Changing a minibinder against a bifunctional nuclease family protein

The target is a bifunctional nuclease family protein from Halobacteriales, or possibly one domain of it.

Target sequence: MEHEATVEGVGIGVSEEGPGAPVVILEARERLIPIFISTDQAQSMQLAIKGEPFERPLTHDLFVEMVAEFGAAIDRVRIDDLSDGTFYAKIDMEQYHGGERKQAVFDARPSDGIALALRVDCPLIVTDEVIDEAGRPPEAFEAEDDPAGEEPFGEDDPFGDDPF

Starting binder sequence: RPYRIFYSADQAMEALLRWLRESASSGADFNMILYASEEEAERFLRELASRLSEEERRRFSELEGKRFEVFILQ

In silico complex, binder last:
Amino acid sequence: MEHEATVEGVGIGVSEEGPGAPVVILEARERLIPIFISTDQAQSMQLAIKGEPFERPLTHDLFVEMVAEFGAAIDRVRIDDLSDGTFYAKIDMEQYHGGERKQAVFDARPSDGIALALRVDCPLIVTDEVIDEAGRPPEAFEAEDDPAGEEPFGEDDPFGDDPF
Amino acid sequence: RPYRIFYSADQAMEALLRWLRESASSGADFNMILYASEEEAERFLRELASRLSEEERRRFSELEGKRFEVFILQ
Repeated sequence: MEHEATVEGVGIGVSEEGPGAPVVILEARERLIPIFISTDQAQSMQLAIKGEPFERPLTHDLFVEMVAEFGAAIDRVRIDDLSDGTFYAKIDMEQYHGGERKQAVFDARPSDGIALALRVDCPLIVTDEVIDEAGRPPEAFEAEDDPAGEEPFGEDDPFGDDPF
Repeated sequence: RPYRIFYSADQAMEALLRWLRESASSGADFNMILYASEEEAERFLRELASRLSEEERRRFSELEGKRFEVFILQ
């Protein structure tokens, strides 16, 4: 079964040496699915999420322009397989020619598919198989993280945080 | 093994360090997501680096990806 997903966020994994690999986290079927990506892929996704233009088109921007110029559209991106820790994606496309609709499916890296989906605002899909293998629910927020639910000065500084 | 969600870098740090410092006899994995600004994330990473001993760094490296995952999102 297929579920529509959203990009929960783009960020980093944490390693003992400091910042680890960049990650995109999807939410689907009330599960969070981390997918490791490259620094350039994370930058592409963050720019698309913020809607901010870059001084020069990134590769994903060029791709979208070329697709549109040839009378095609990206219908959806599907993350439909996970094997040996590697996620696989498909890009479903269509082209209108002479009043007929032609369809094509391309294999892609999830990072490229997601970056394109964010730009064209098409559905992003994740299958049950992927969610079952890689997805985890979020836990309820701890009361200790929020007990002072007061309005401290700093906007991003919730309740007192000292170790003791 | 749910993700524990944090909006406070200090609380996330204390939870992570507490889990790491308890013996490997803890039966539960530790997975967390910290929502933080870019500036707050940089502070978190610097603090983590300074608060781990050499032994704790070794344990962190051995357990990462197997017993715990820590992500920071914007």

All structures here are modelled, so every effect on binding is a prediction and not a measurement.

Problem: The first mutant combines L45F and Q74L. In the starting binder, our initial reference, Leu45 in helix 2 rests against target Val14, Gly18 and Pro19, while the terminal Gln74 hydrogen-bonds to target Gln46. What verdict describes the predicted effect on binding?

Solution: Improvement, and this mutant becomes the reference. Phe45 keeps the leucine's contacts and also reaches target Ile12, suggesting that the ring fills this nonpolar patch more fully. Leu74 gives up the Gln46 bond but forms a backbone hydrogen bond with target Val10. Either change could account for the gain.

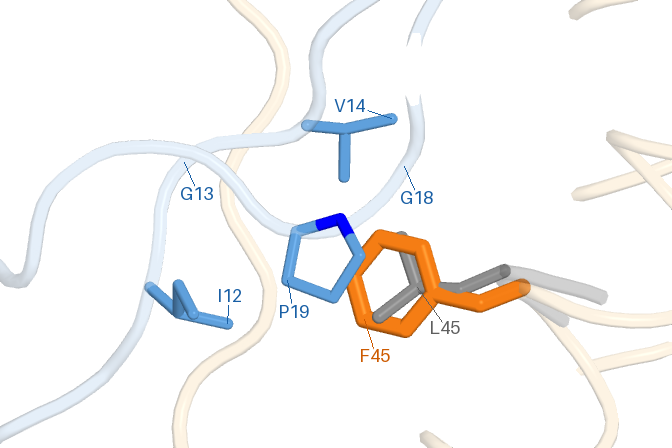
Binder change L45F, with the old side chain gray, the new one orange, and target Ile12, Val14, Gly18 and Pro19 blue. In every panel, a dashed line is a polar contact in that particular model; the text goes by what most predictions agree on, which may be fewer bonds.

Problem: R1L and L74K alter the binder's two ends, where the backbone of Arg1 bonds to target Arg136 and that of Leu74 to target Val10. Is this mutant predicted to bind better than the reference?

Solution: No, it is predicted to be a far poorer binder and is dropped. It cannot be placed reliably on the target, so there are no new contacts to explain the loss.

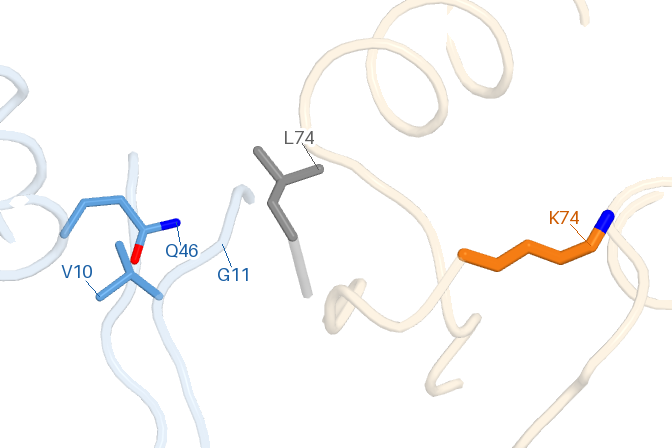
L74K overlaid on the reference pose, near target Val10, Gly11 and Gln46.

Problem: Binder Ile5, in strand 1, touches target Pro138 and pairs with the backbone of target Glu139. Binder Glu69, in strand 3, forms a salt bridge with target Arg136. Do I5T and E69D compromise predicted binding?

Solution: Yes, they do, and the reference stands. Asp69 keeps the salt bridge, but Thr5 only grazes Glu139. Binder Arg1 and Asn31 also lose contacts with target Arg136, as does binder Phe6 with target Phe141. The more polar threonine or the shorter aspartate may unsettle this region.

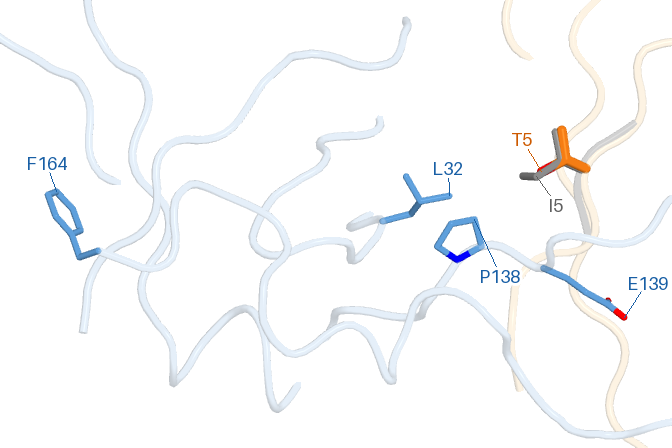
I5T beside target Leu32, Pro138 and Glu139.

Problem: Binder Glu64, in a loop, lies against target Ser15. Binder Ile72, in strand 3, touches target Val14 and bonds backbone to backbone with target Ile12. Is any binding penalty expected from E64D and I72V?

Solution: None, and no bonus either, so the reference stays. Val72 loses the Val14 contact, and Asp64 sits near the like charge of target Glu16. The backbone bond to Ile12 survives, which may be why the shorter side chains are tolerated.

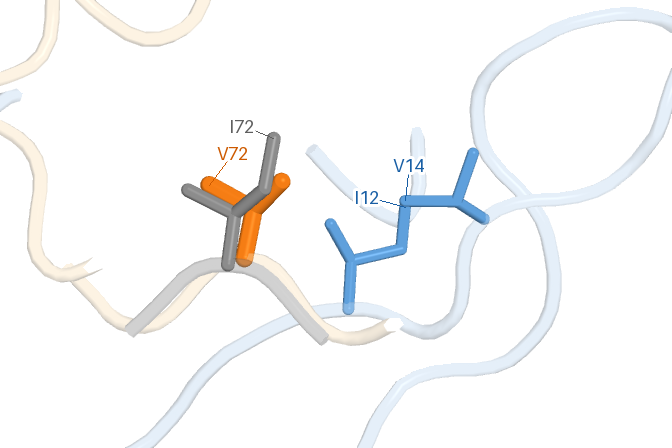
I72V with target Ile12 and Val14, the reference binder overlaid on the mutant's pose.

Problem: Binder Ser61, in helix 3, touches target Glu16. Binder Val70, in strand 3, both contacts target Val14 and pairs with its backbone. What do S61R and V70G do to predicted binding?

Solution: Improvement, and both changes are carried forward. Arg61 adds a salt bridge to Glu16, and Gly70 keeps the backbone bond. Binder Glu64 now bonds to the Glu16 backbone and binder Phe68 reaches Val14, although a few other contacts lapse. The new charge pair may help, and removing a side chain may let neighbours settle closer, but their contributions cannot be separated.

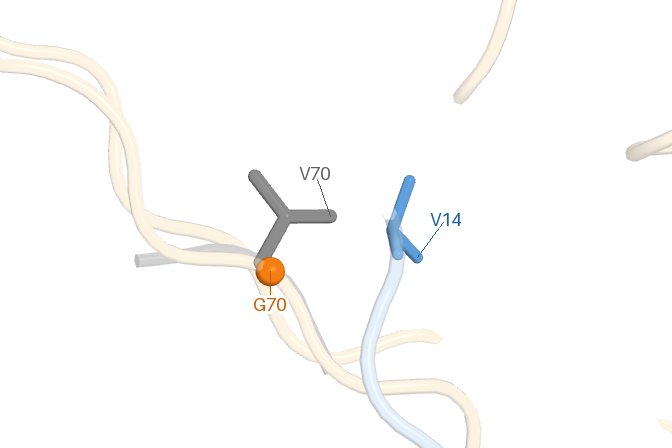
V70G next to target Val14.

Problem: Binder Tyr35, in strand 2, hydrogen-bonds to target Glu8, and binder Phe60, in helix 3, leans on target Glu16. Would you expect the mutant with Y35R and F60L to be the better binder?

Solution: No, its predicted binding is much poorer, and it is set aside. No dependable bound arrangement emerges. Losing the Phe60 ring might weaken the support for helix 3, but that is conjecture.

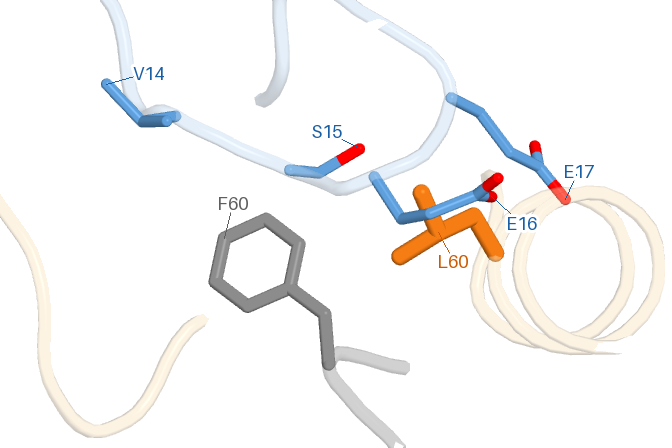
F60L overlaid on the reference pose, beside target Val14, Ser15, Glu16 and Glu17.

Problem: Y35R is now paired with Y7K. Binder Tyr7, in a loop, contacts target Phe153, while binder Tyr35 has its bond to target Glu8. Does this pair compromise modelled binding?

Solution: Yes, severely, and neither change is kept. The binder's position is again uncertain. Lysine may be a poor substitute for a ring next to Phe153. Although this mutant and the previous one share Y35R, neither tests it alone.

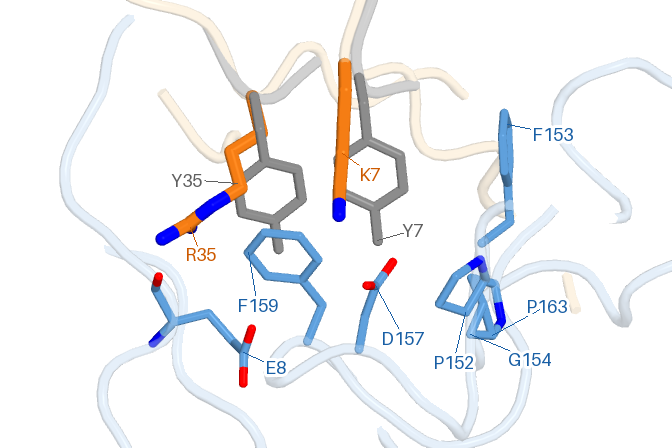
Y35R and Y7K overlaid on the reference pose, with target residues including Glu8 and Phe153.

Problem: In the current reference, binder Arg1 lies close to the similarly charged target Arg136, and binder Ile5 rests on target Pro138. Is there any predicted penalty from R1S and I5V?

Solution: None; they bring a bonus, and this mutant is the new reference. Ser1 makes a backbone hydrogen bond to Arg136, while Val5 only brushes target Pro138 and Glu139. Relief of charge repulsion is a plausible reason, though valine, which suits strands, may contribute. Close packing from position 5 appears dispensable.

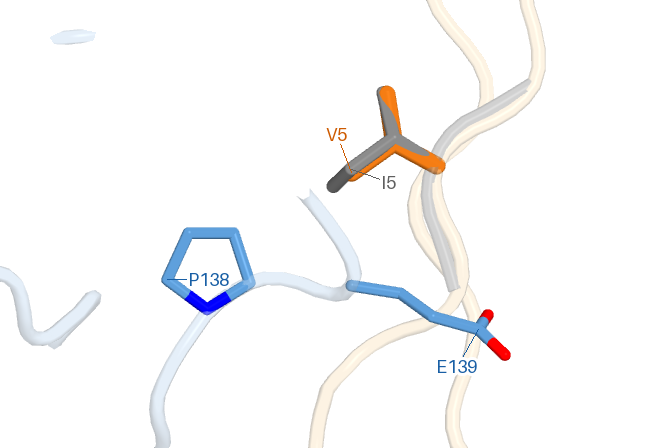
I5V with target Pro138 and Glu139, the earlier binder overlaid on the mutant's pose.

Problem: Binder Phe45 covers target Ile12, Val14, Gly18 and Pro19. Binder Leu73, in strand 3, lies over target Glu8, Gly9, Val10 and Ile25. Which word sums up the predicted effect of F45Y and L73Y?

Solution: Decline, and a steep one, leaving the reference in place. The model gives no trustworthy placement to inspect. Both changes bring a hydroxyl to largely nonpolar surfaces, and Tyr73 adds considerable bulk, so either could fit badly.

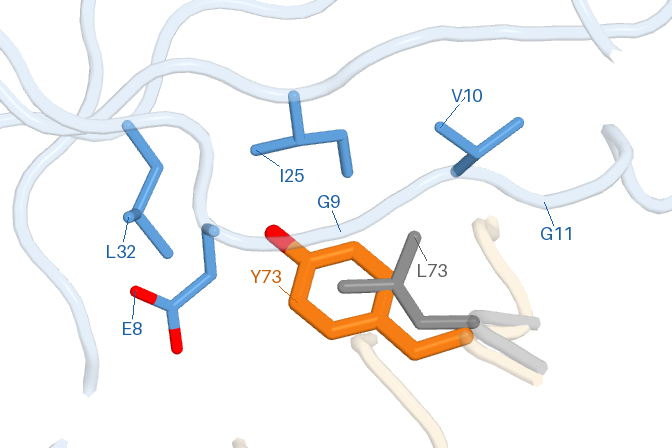
L73Y overlaid on the reference pose, near target Glu8, Gly9, Val10 and Ile25.

Problem: F71T and L73S both fall in binder strand 3. Phe71 nestles among target Gly13, Val23, Ile25, Pro34 and Phe36, next to the patch under Leu73. Is this version computed to bind better than the reference?

Solution: No, it is computed to bind far more poorly and is discarded. Thr71 reaches only Val23 and Ile25, and Ser73 scarcely meets the target. The binder shifts, and its Tyr35 loses target Glu8. Small polar side chains probably cannot cover this hydrophobic face of the sheet.

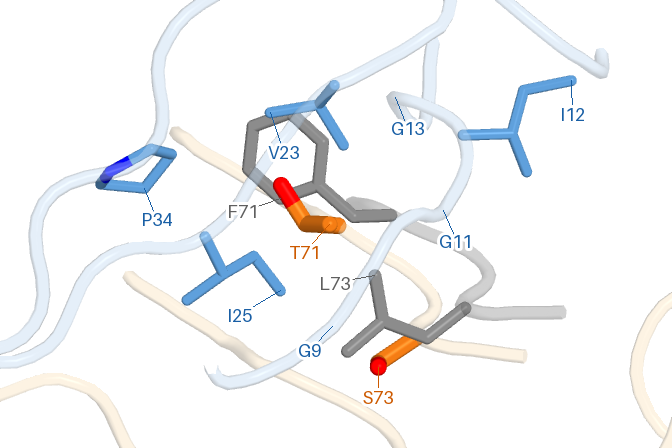
F71T and L73S with target residues including Gly9, Gly13, Val23, Ile25 and Pro34.

Problem: Binder Arg4, in strand 1, forms a salt bridge with target Glu139, and binder Phe45 spans the target patch from Ile12 to Pro19. Do R4H and F45I compromise predicted binding?

Solution: Yes, they compromise it, and the reference is retained. His4 makes only slight contact with Glu139, and Ile45 touches Pro19 alone. The lost charge pair and the shorter reach of isoleucine are both plausible costs.

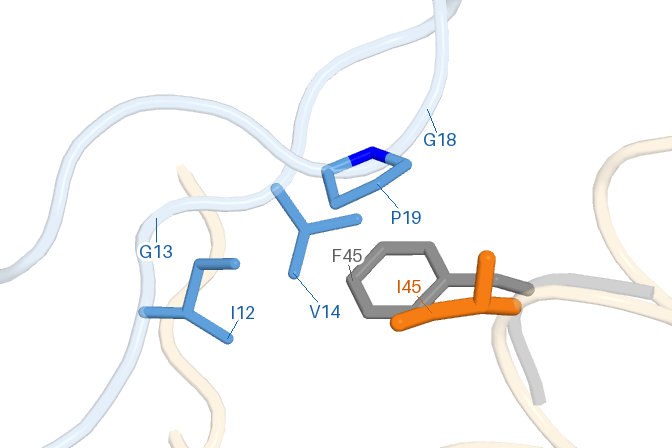
F45I facing target Ile12, Val14, Gly18 and Pro19.

Problem: R4Y replaces the binder arginine that pairs with target Glu139, and Y35R replaces the binder tyrosine that touches and bonds to target Glu8. Should we expect a binding penalty?

Solution: No penalty is predicted, nor any bonus, so the reference is unchanged. Tyr4 lies against target Glu139 and Pro158, while Arg35 forms a salt bridge with Glu8 and bonds to its backbone. One salt bridge may offset the loss of another. Since Arg35 can be accommodated, suspicion for the earlier declines moves toward F60L and Y7K.

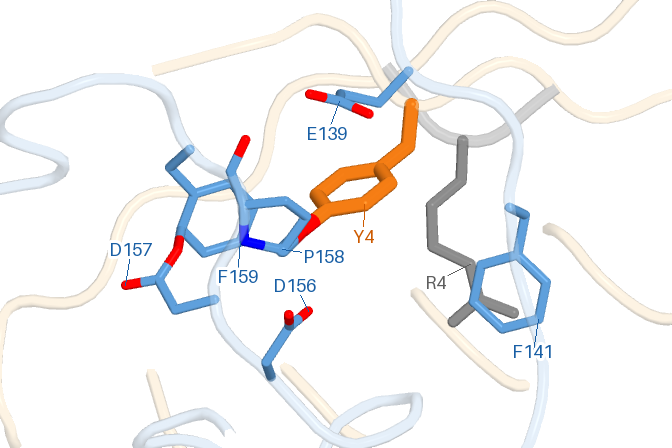
R4Y near target Glu139, Phe141 and Pro158.

Problem: Binder Arg61 has its salt bridge to target Glu16, and binder Gly70 its backbone bond to target Val14. What verdict fits the predicted consequence of R61Y and G70V?

Solution: Decline, by a wide margin, so neither is adopted. Tyr61 loses the salt bridge and merely skims target Ser15. Val70 keeps the backbone bond and touches Val14, but the binder moves: its Phe44, Phe45 and Arg57 lose packing against target Val14, Gly18 and Glu16, respectively. Lost charge, added bulk or both may be responsible.

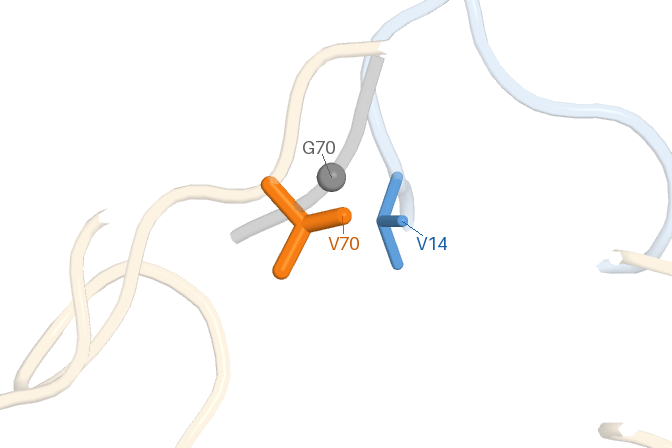
G70V beside target Val14.

Problem: In binder helix 3, Arg57 and Phe60 both press against target Glu16, and Arg57 also forms a salt bridge with it. Do R57G and F60H make a better predicted binder?

Solution: No, they make a much poorer one, and the reference holds. Without a reliable bound structure, only chemistry suggests why. Glycine removes a positive charge and tends to destabilize helices, while histidine is smaller and more polar than phenylalanine.

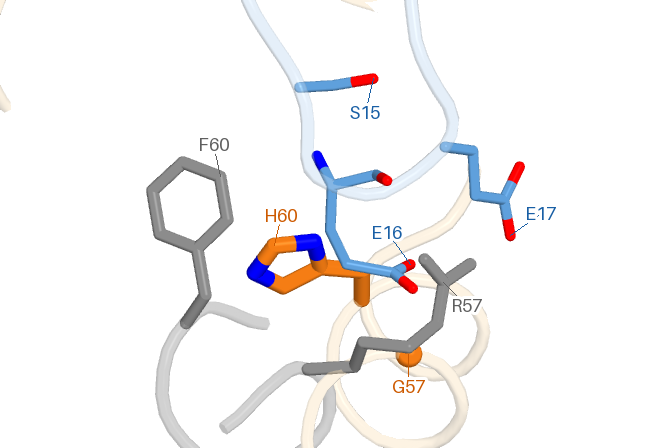
R57G and F60H overlaid on the reference pose, with target Ser15, Glu16 and Glu17.

Problem: Binder Leu48, in helix 2, lightly contacts target Val14 and Ser15, and binder Gly70 pairs with the Val14 backbone. Are L48Y and G70Y expected to compromise binding?

Solution: Yes, greatly, and both are dropped. Tyr70 keeps the backbone bond and touches target Gly13 and Val14, but Tyr48 finds no consistent partner on the target. The binder shifts, its Phe44 leaves Val14, and its contacts with target Arg136 rearrange. The added rings may crowd a closely fitting region.

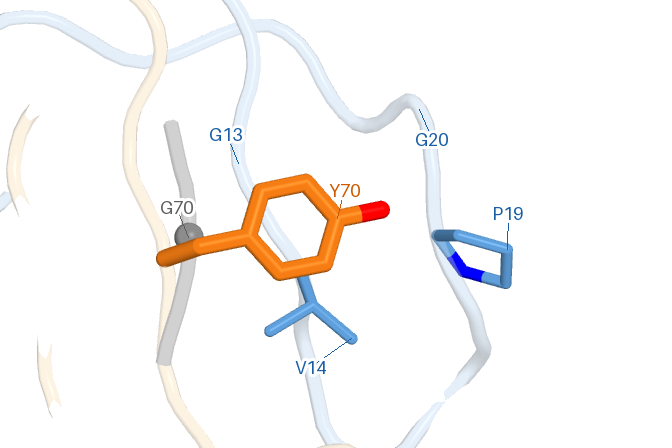
G70Y with target Gly13, Val14, Pro19 and Gly20.

Problem: F45M replaces the binder ring lying on target Ile12, Val14, Gly18 and Pro19. G70A adds a methyl group where the binder backbone pairs with Val14. Is any penalty predicted?

Solution: Yes, there is a penalty, and the reference remains. Met45 misses Ile12, as the original leucine does. Ala70 keeps the backbone bond and touches Val14, but binder Phe68 loses Val14 and binder Glu64 loses its bond to target Glu16, despite some gains nearby. Those two contacts first appear in the mutant that introduces Gly70, hinting that even a methyl disturbs the fit, though Met45 may share the blame.

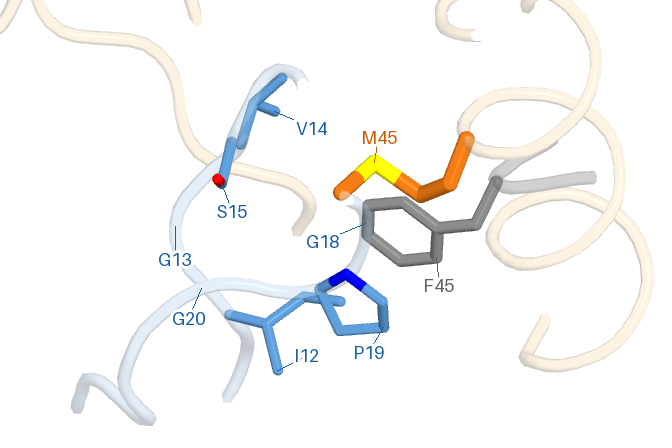
F45M among target Ile12, Val14, Gly18 and Pro19.

The best design overall carries R1S, I5V, L45F, S61R, V70G and Q74L. It is predicted to bind far better than the starting binder, and its interface is modelled with confidence.

Final binder sequence: SPYRVFYSADQAMEALLRWLRESASSGADFNMILYASEEEAERFFRELASRLSEEERRRFRELEGKRFEGFILL

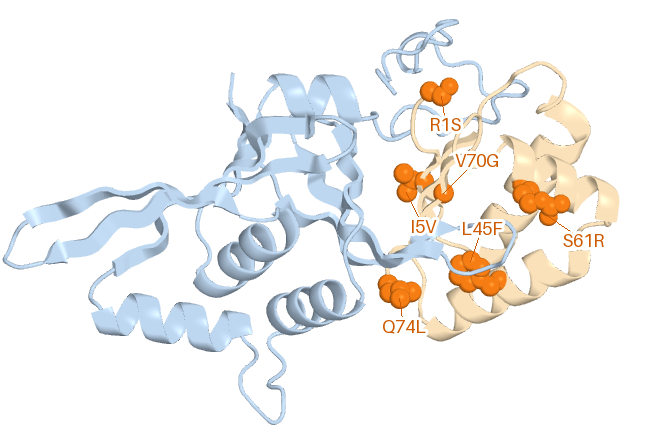
The whole final complex, with the target pale blue, the binder pale orange and the side chains that differ from the start as orange spheres.

The predictions favor a binder that pairs its backbone with the target's sheet, joining binder positions 70, 72 and 74 to target Val14, Ile12 and Val10. Around that pairing they favor substantial nonpolar side chains: binder Phe71 and Leu73 over the surface around target Ile25, and binder Phe45 reaching from target Ile12 to Pro19. Glycine appears to suit binder position 70. Around target Glu16, they favor binder Arg57 and Arg61 with the ring of Phe60. At the edges, the favored design sets an uncharged Ser1 and an acidic Glu69 near target Arg136, Arg4 against target Glu139, and a hydrogen-bond donor at position 35 against target Glu8.

The predictions disfavor small polar residues at binder positions 71 and 73, added bulk at 70, substitutes for Phe45 or Phe60, and loss of the arginines facing target Glu16. Because every mutant carries two changes, each preference at a single position remains an inference.